Mutating a helical minibinder against an orphan protein from Gammaproteobacteria

The starting design was an 89-residue minibinder of three helices, and the model could not settle on how it sat against its target, an orphan protein from Gammaproteobacteria (possibly just one domain of it). All structures and binding outcomes here were computed, and none was measured at the bench.

Target sequence: MNSQQKSECPSFPAFPQSLNPIKKLKQRFKELWAQLDTLESTKKIVTGSLGQREVIDTGMFTSWKVKVKNLLVIACGENSQHFKAFIEGEKPSSMESEYSIKKRLGAIFEAAKEDFEGGYLVSLKQLVQAEFFESELEQAEELLNNKRWDIQIFFN

Starting binder sequence: SIVKYIKSLYSKAKTGKMSKKRAKKRLKKVIRYLKQQIKSVKTHIKDVEELLREDPGNKQLKRILKLLRRVLKALKVILEFAKKVYKKI

This is the structural model for those sequences.
Amino acid sequence: MNSQQKSECPSFPAFPQSLNPIKKLKQRFKELWAQLDTLESTKKIVTGSLGQREVIDTGMFTSWKVKVKNLLVIACGENSQHFKAFIEGEKPSSMESEYSIKKRLGAIFEAAKEDFEGGYLVSLKQLVQAEFFESELEQAEELLNNKRWDIQIFFN
Amino acid sequence: SIVKYIKSLYSKAKTGKMSKKRAKKRLKKVIRYLKQQIKSVKTHIKDVEELLREDPGNKQLKRILKLLRRVLKALKVILEFAKKVYKKI
């Protein structure tokens, strides 16, 4: 038996079989997004020799930054604009508070989260709208609308 | 088209152009494929529903959810058709 008979079955398009890696990344985005709210709650105004500054918990902020960098590498890649923007964005300007940096990094993280979710949705939309799936939807509707489709198997 | 392929297997088995054993084997592969797609689409529906709970006014999420539900219904209909053809061969 040659392989030609085994390969005669048509290949149909498929939805991605598992979203487990995507679900893990989505959950991680959600967790780290929620940690920004927790980090915001640590904000204090501290008076120093150069005036008042907004400060946040430094240890918590450092931990969050490391976790987000790891997530962005996995989800977006080391060469992605989101990762590069995050690395550049964590550099302080002169006299810049950690709170100011946190706000900038939070915005970059939010954009990455939205693009991750958006890319997934575009992929699903494109697959459903592909000519093949539109044809399958039409034929399934024909089967549903034919009250006698069991009988039609034998006559068609 | 999946439906046309199923009908073709039935026709070939009934006219002798393909053995019943071979037609059933190929139809079993189609049924397995359909079951996998249904499982995958159900998972995608759950993920989109979760995203929609986080952003309830998102029209894009609502539209995609509606499309996925239509696809799920269609796949279930085609699966039942395939199962009936399998029994009739």
């Amino acid at each position: 038996m040659n392989s030609q008979q085994k390969s005669e079955c048509p290949s149909f398009p498929a939805f991605p079989q598992s979203l487990n890696p995507i679900k893990k990344l989505k959950q991680r985005f959600k967790e780290l997004w929620a940690q920004l709210d927790t980090l915001e709650s640590t904000k204090k105004i501290v008076t120093g020799s150069l005036g008042q500054r907004e400060v946040i918990d430094t240890g918590m902020f450092t931990s969050w930054k490391v976790k987000v960098k790891n997530l962005l590498v996995i989800a977006c890649g080391e060469n992605s604009q989101h990762f590069k923007a995050f690395i550049e964005g964590e550099k302080p300007s002169s006299m810049e508070s950690e709170y100011s940096i946190k706000k900038r990094l939070g915005a970059i993280f939010e954009a990455a989260k939205e693009d991750f979710e958006g890319g997934y949705l575009v992929s699903l939309k494109q697959l459903v709208q592909a000519e093949f799936f539109e044809s399958e939807l039409e034929q399934a509707e024909e089967l549903l609308n034919n009250k006698r489709w069991d009988i039609q198997i034998f006559f068609n | 088209s999946i439906v046309k392929y199923i009908k073709s297997l039935y026709s070939k088995a009934k006219t002798g152009k393909m053995s019943k054993k071979r037609a059933k084997k190929r139809l079993k592969k189609v049924i397995r494929y359909l079951k996998q797609q249904i499982k995958s689409v159900k998972t995608h529906i759950k993920d989109v529903e979760e995203l929609l709970r986080e952003d309830p006014g998102n029209k894009q999420l609502k539209r995609i959810l509606k499309l996925l539900r239509r696809v799920l219904k269609a796949l279930k209909v085609i699966l039942e058709f395939a199962k009936k053809v399998y029994k009739k061969i």

Each variant was made from, and compared with, the best design so far, called the baseline. Mutated residues always belong to the binder, and the partners they touch belong to the target.

1. The first variant combined H44→N in helix 2 with L67→Q in helix 3. With the starting placement so uncertain, neither old residue had an identifiable partner. On this prediction, the pair would make binding much stronger, and the variant became the baseline. N44 hydrogen-bonded to the backbone of P16, in a loop near the target's N-terminus, while Q67 lay against the target's helical V128. A small amide suits exposed loop backbone and may have helped fix the binder in place, though the two mutations were not tested apart.

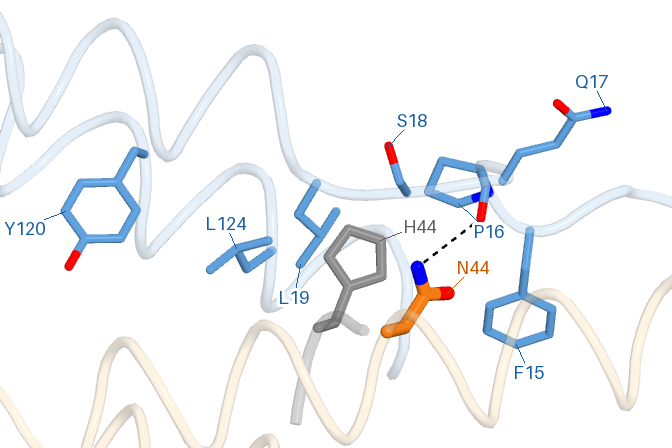
H44→N beside the target's F15–L19 stretch, with the old side chain in gray, the new one in orange and target residues in blue. In every panel, a dashed line is a polar contact in that particular model; the text counts only contacts that most of the models share.

2. V3→A, K4→S and Y5→W in helix 1 were joined by V41→I in helix 2. V3 had rested on the target's Q139 and L143, and K4 grazed Q139. Y5 lay along C9, P10 and F12 and hydrogen-bonded to the backbone of E8, while V41 touched F15. For this variant, the predicted affinity declined, so the baseline stood. S4 gained hydrogen bonds to Q139 and I41 still met F15, but A3 no longer reached L143, and W5 gave up both F12 and the bond to E8. Those losses may have outweighed the new polar contacts.

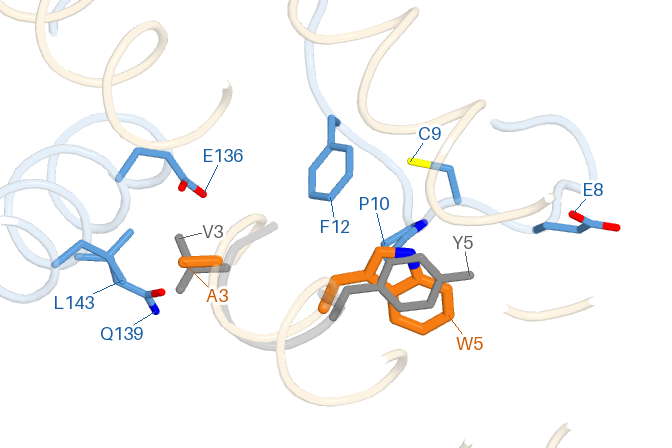
Y5→W and V3→A, with the target's E8, C9, P10, F12, E136, Q139 and L143.

3. R26→H in helix 2 was paired with L61→R in helix 3. R26 had leaned on the target's E8 and hydrogen-bonded to its backbone, and L61 sat against L121. The model flagged a possible large loss of affinity, and both mutations were dropped. The binder no longer had a well-defined position, leaving no contacts to interpret. Histidine lacks arginine's reach, and arginine puts a charge where two leucines had met, so either could have been responsible.

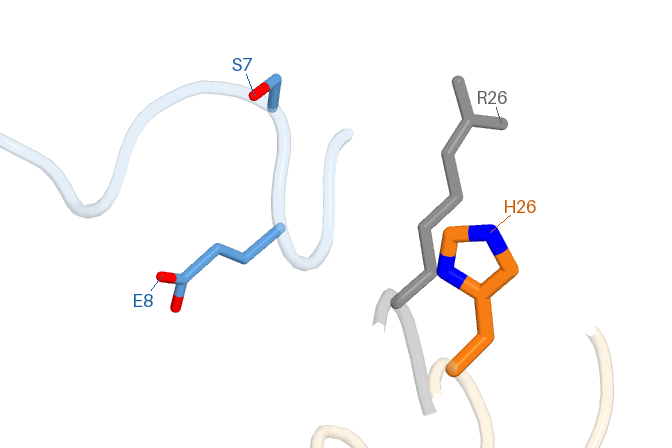
R26→H near the target's S7 and E8.

4. Y33→V and V41→I both fell in helix 2. Y33 had covered the target's F12 and hydrogen-bonded to the backbone of P13, while V41 touched F15. The calculation suggested these changes would make binding much weaker, and they were not kept. V33 still touched F12 but, having neither tyrosine's length nor its hydroxyl, lost the hydrogen bond. The binder's Y5 also left F12, and its K84 left W149. A looser hold on the loop seems likely, although I41, still on F15, was present in variant 2 as well and cannot be cleared.

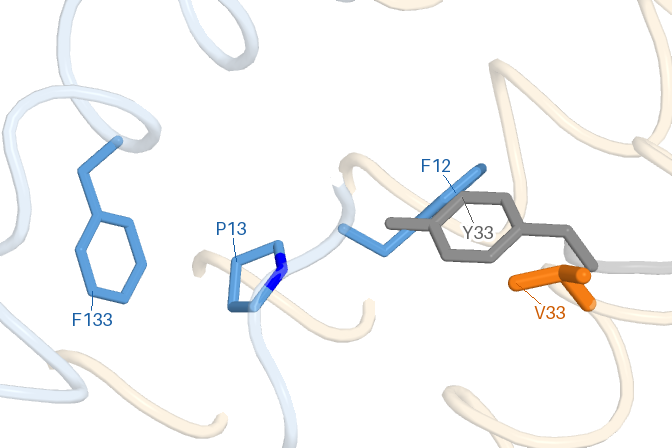
Y33→V with the target's F12, P13 and F133.

5. K7→Q, Y33→A, I78→V and E80→K spanned all three helices. K7 had only brushed the target's I153, Y33 held F12 and P13, I78 touched A140, and E80 had no regular partner. The modelled affinity fell sharply, leaving the baseline unchanged. Q7 reached L143 and I153, V78 met E136, and K80 lay against L144. A33, however, lost touch with the target, and the binder's Y5 again slipped off F12. Both variants that shortened Y33 fared badly, which suggests the tyrosine mattered, though neither isolated it.

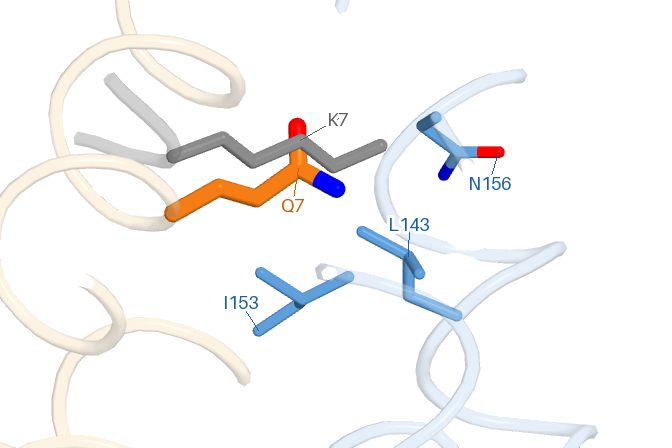
K7→Q with the target's L143, I153 and N156.

6. The next variant carried S11→K in helix 1, L34→N and S40→N in helix 2, and L75→F in helix 3. Of the old residues, only S40 had a persistent partner, the target's F15. The prediction pointed to a possible gain in affinity, and all four mutations entered the baseline. K11 lay along I153 and F154 and hydrogen-bonded to the backbone of I153. N40 bonded to the backbone of F15 and extended over P16 and Q17, while F75 met the rings of F15 and F133. N34 made no lasting contact. Longer side chains had plausibly reached unused surface, but the credit belongs to the set.

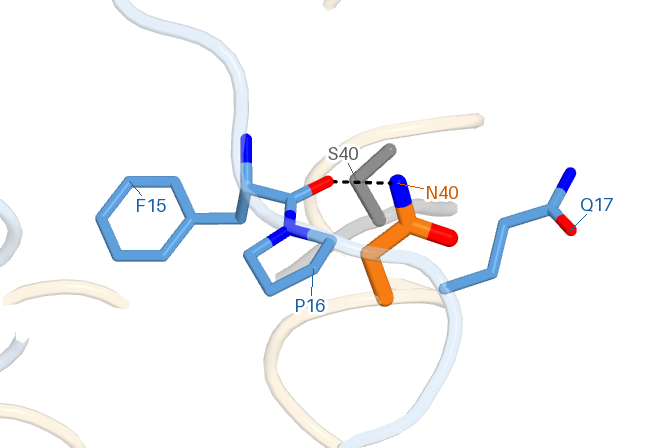
S40→N with the target's F15, P16 and Q17.

7. K7→M was made alone in helix 1, where the lysine by now rested against the target's L143 and I153. As modelled, it would make binding stronger, and it was carried into the baseline. M7 kept both partners and also reached the terminal N156. Methionine offers a similarly long, flexible chain without the charge, which probably suited this hydrophobic patch better. The gain came even though the binder's R63 now sat near the target's similarly charged K125.

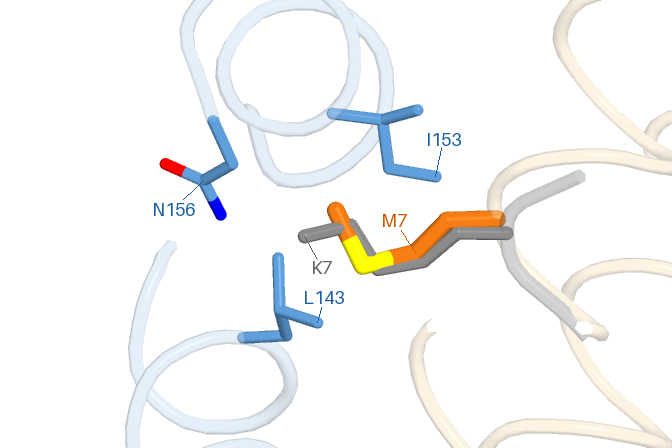
K7→M with the target's L143, I153 and N156.

8. M7→K was combined with Q67→E, K84→F and I89→V. M7 had contacted the target's L143, I153 and N156, Q67 lay on V128 and A130, and K84 touched L144. The terminal I89 had no steady partner. For this variant, the computed affinity dropped steeply, and it was set aside. K7 hydrogen-bonded to the backbone of Q152 and F155 but left L143, E67 lost A130, and F84 moved onto W149, D150 and I153. Contacts at the binder's N-terminus also rearranged. Restoring the charge at position 7 probably hurt, given variant 7, but need not explain the whole fall.

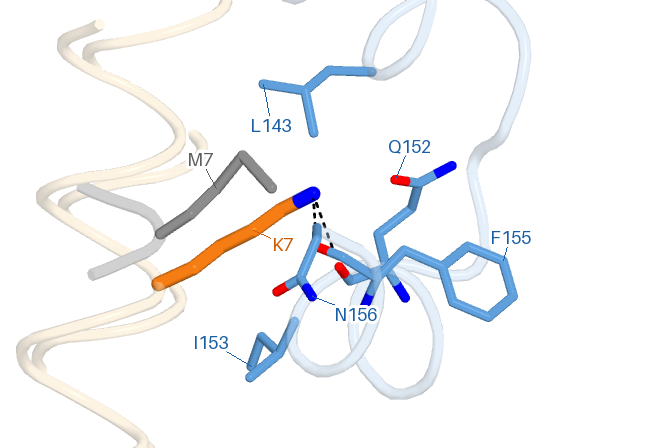
M7→K with the target's L143, Q152, I153, F155 and N156.

9. Q36→R changed a helix 2 residue that had no consistent contact with the target. The model marked it as probably neutral for affinity, and the baseline kept its glutamine. R36 found no partner either, so the added length and charge apparently had nothing to act on.

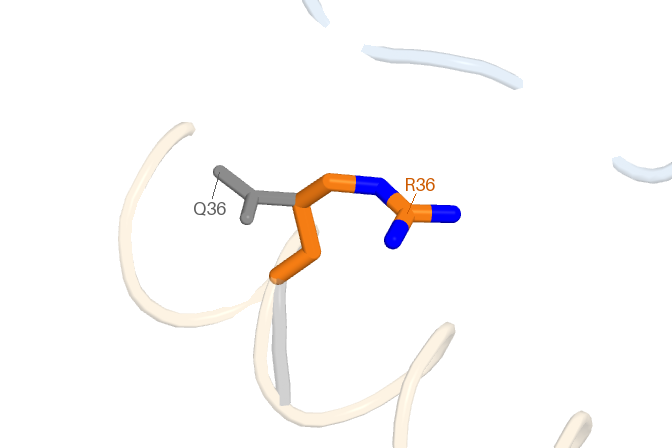
Q36→R, with no target residue close enough to be drawn.

10. V77→K and E80→D were near neighbours in helix 3. V77 had nestled among the target's L137, A140 and E141, and E80 touched L144. By this prediction, the pair would weaken binding greatly, and it was discarded. K77 formed a salt bridge with E141 and touched L144, but abandoned L137 and A140, while D80 stayed on L144. More distant contacts disappeared too, including the hydrogen bond from the binder's Q60 to K125. An exposed salt bridge was probably poor compensation for valine's close fit, although the shorter D80 may have contributed.

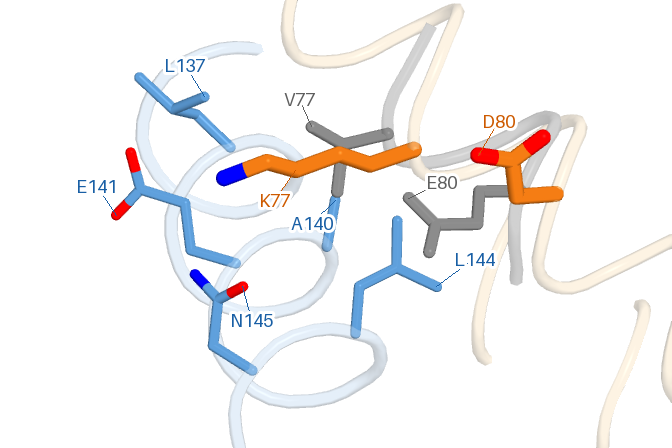
V77→K and E80→D with the target's L137, A140, E141, L144 and N145.

11. Y10→R in helix 1 came with R70→K in helix 3. Y10 had spread across the target's W149, D150, I153 and F154, and R70 formed a salt bridge with E134. The expected affinity declined, so the baseline stood. R10 made no stable contact, even with acidic D150 available, and K70 lost the salt bridge and merely grazed L137. The largely hydrophobic patch presumably preferred a ring, and lysine may have lacked the reach for E134. Their separate costs are unknown.

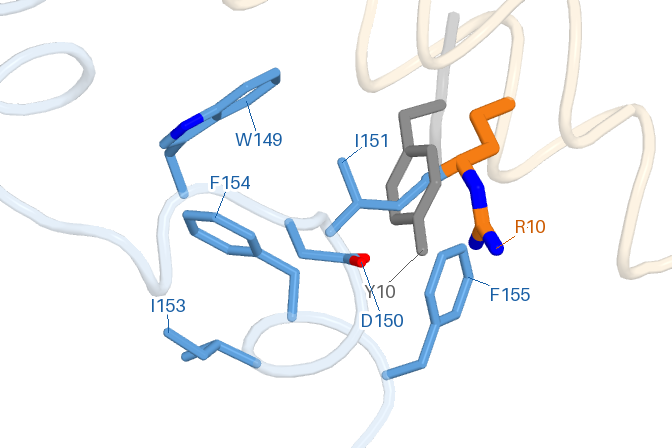
Y10→R with the target's W149, D150, I151, I153, F154 and F155.

12. T15→S removed a methyl group from a helix 1 residue that only just reached the target's F154. This was flagged as a possible loss of affinity in the model, and threonine was retained. S15 had no steady partner. Elsewhere, the binder's I2 left F132 and its Q60 lost the hydrogen bond to K125, while its A74 gained F133. So light a contact at position 15 does not readily explain the result.

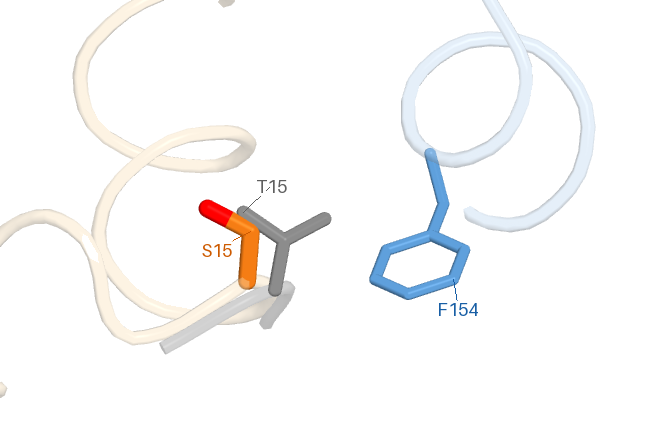
T15→S beside the target's F154.

13. T15→S appeared again, now with R26→N, E50→D and F75→L. T15 and R26 had skimmed the target's F154 and E8, respectively, E50 formed a salt bridge with K23, and F75 touched both F15 and F133. On the model's reckoning, the set would make binding weaker, and it was not adopted. S15 and N26 had no regular partners, D50 preserved the salt bridge, and L75 kept F133 but lost F15. The binder's Y5, Y33 and L68 also shed contacts with the target's N-terminal loop. That hints at a role for the ring at 75, but T15→S had already been unfavorable alone.

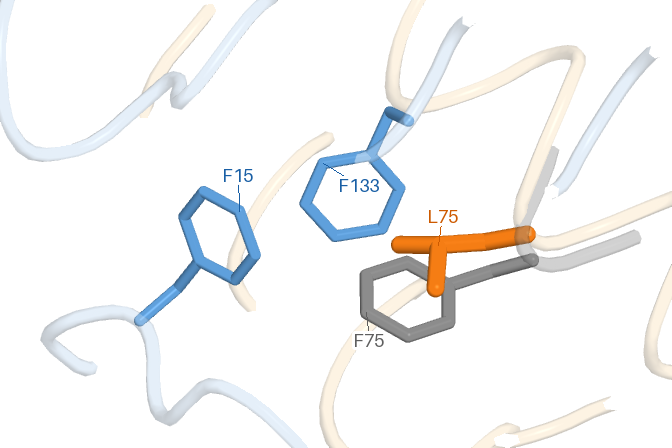
F75→L with the target's F15 and F133.

14. F81→Y added a hydroxyl to a helix 3 ring surrounded by the target's L143, L144, W149 and I153. For this variant, the predicted affinity went down, and phenylalanine stayed. Y81 lost I153 while holding the other partners, and the binder's I2 came away from F132. The hydroxyl found no hydrogen bond to the target, so it probably sat uneasily in this nonpolar pocket.

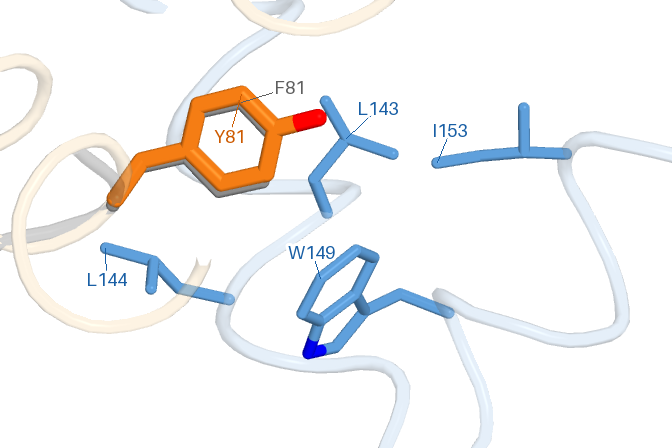
F81→Y with the target's L143, L144, W149 and I153.

15. N40→S in helix 2 was paired with L61→F in helix 3. N40 had hydrogen-bonded to the backbone of the target's F15 and lain along F15, P16 and Q17, while L61 touched L121. The calculation signalled a possible large loss of affinity, and the baseline was kept. S40 lost the hydrogen bond and P16. F61 remained on L121, but the binder's L51, Q60 and Q67 lost contacts with K23, K125 and A130, respectively. Serine was probably too short, and the bulkier ring may have displaced its neighbours, though the effects cannot be separated.

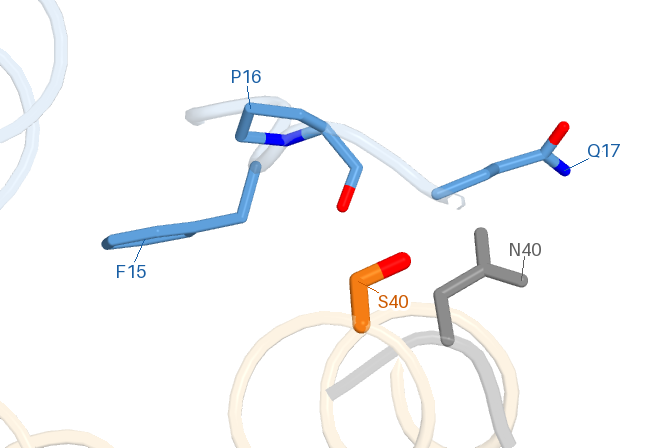
N40→S with the target's F15, P16 and Q17.

The best design overall was variant 7, carrying K7→M, S11→K, L34→N, S40→N, H44→N, L67→Q and L75→F. It had a confidently modelled interface and was predicted to bind much better than the starting design.

Final binder sequence: SIVKYIMSLYKKAKTGKMSKKRAKKRLKKVIRYNKQQIKNVKTNIKDVEELLREDPGNKQLKRILKQLRRVLKAFKVILEFAKKVYKKI

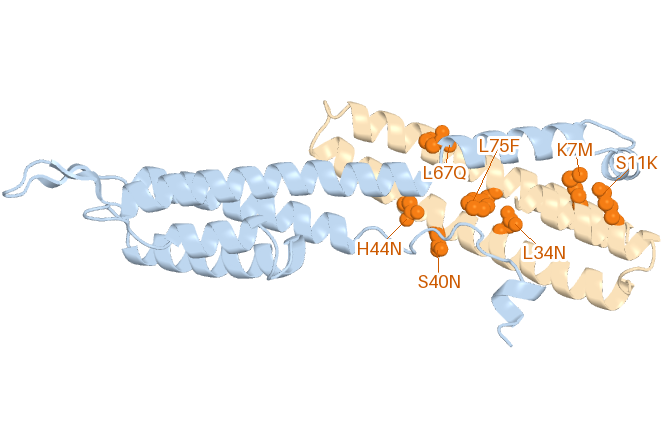
The final complex, with the target in pale blue, the binder in pale orange and side chains that differ from the start as orange spheres.

The predictions favor a binder that holds the target's N-terminal loop and its later helices together. Along the F12–L19 loop, they favor side chains that can hydrogen-bond to backbone, as the binder's Y33, Q37, N40, N44 and D47 did. These were backed by nonpolar cover, with the binder's Y5 on F12 and its V41, L68, V71 and F75 around F15.

On the target's L143, L144, W149, I153 and F154, the predictions favor hydrophobic and aromatic side chains. The clearest evidence was for methionine over lysine at binder position 7 and phenylalanine over tyrosine at 81, with a ring at 10 supported less directly. Compact aliphatic residues appeared to suit positions 61 and 77, facing the target's L121 and its L137 and A140, and the binder's Q67 lay beside V128 and A130. Salt bridges completed the interface, linking the binder's D47 and E50 to K23, R70 to E134, K73 to E141 and K88 to D150.

The predictions argue against putting charges or hydroxyls into the hydrophobic patches, shortening the residues that reach the loop backbone, or trimming T15. Several of these preferences rest on mutations made together, and all of them await experiment.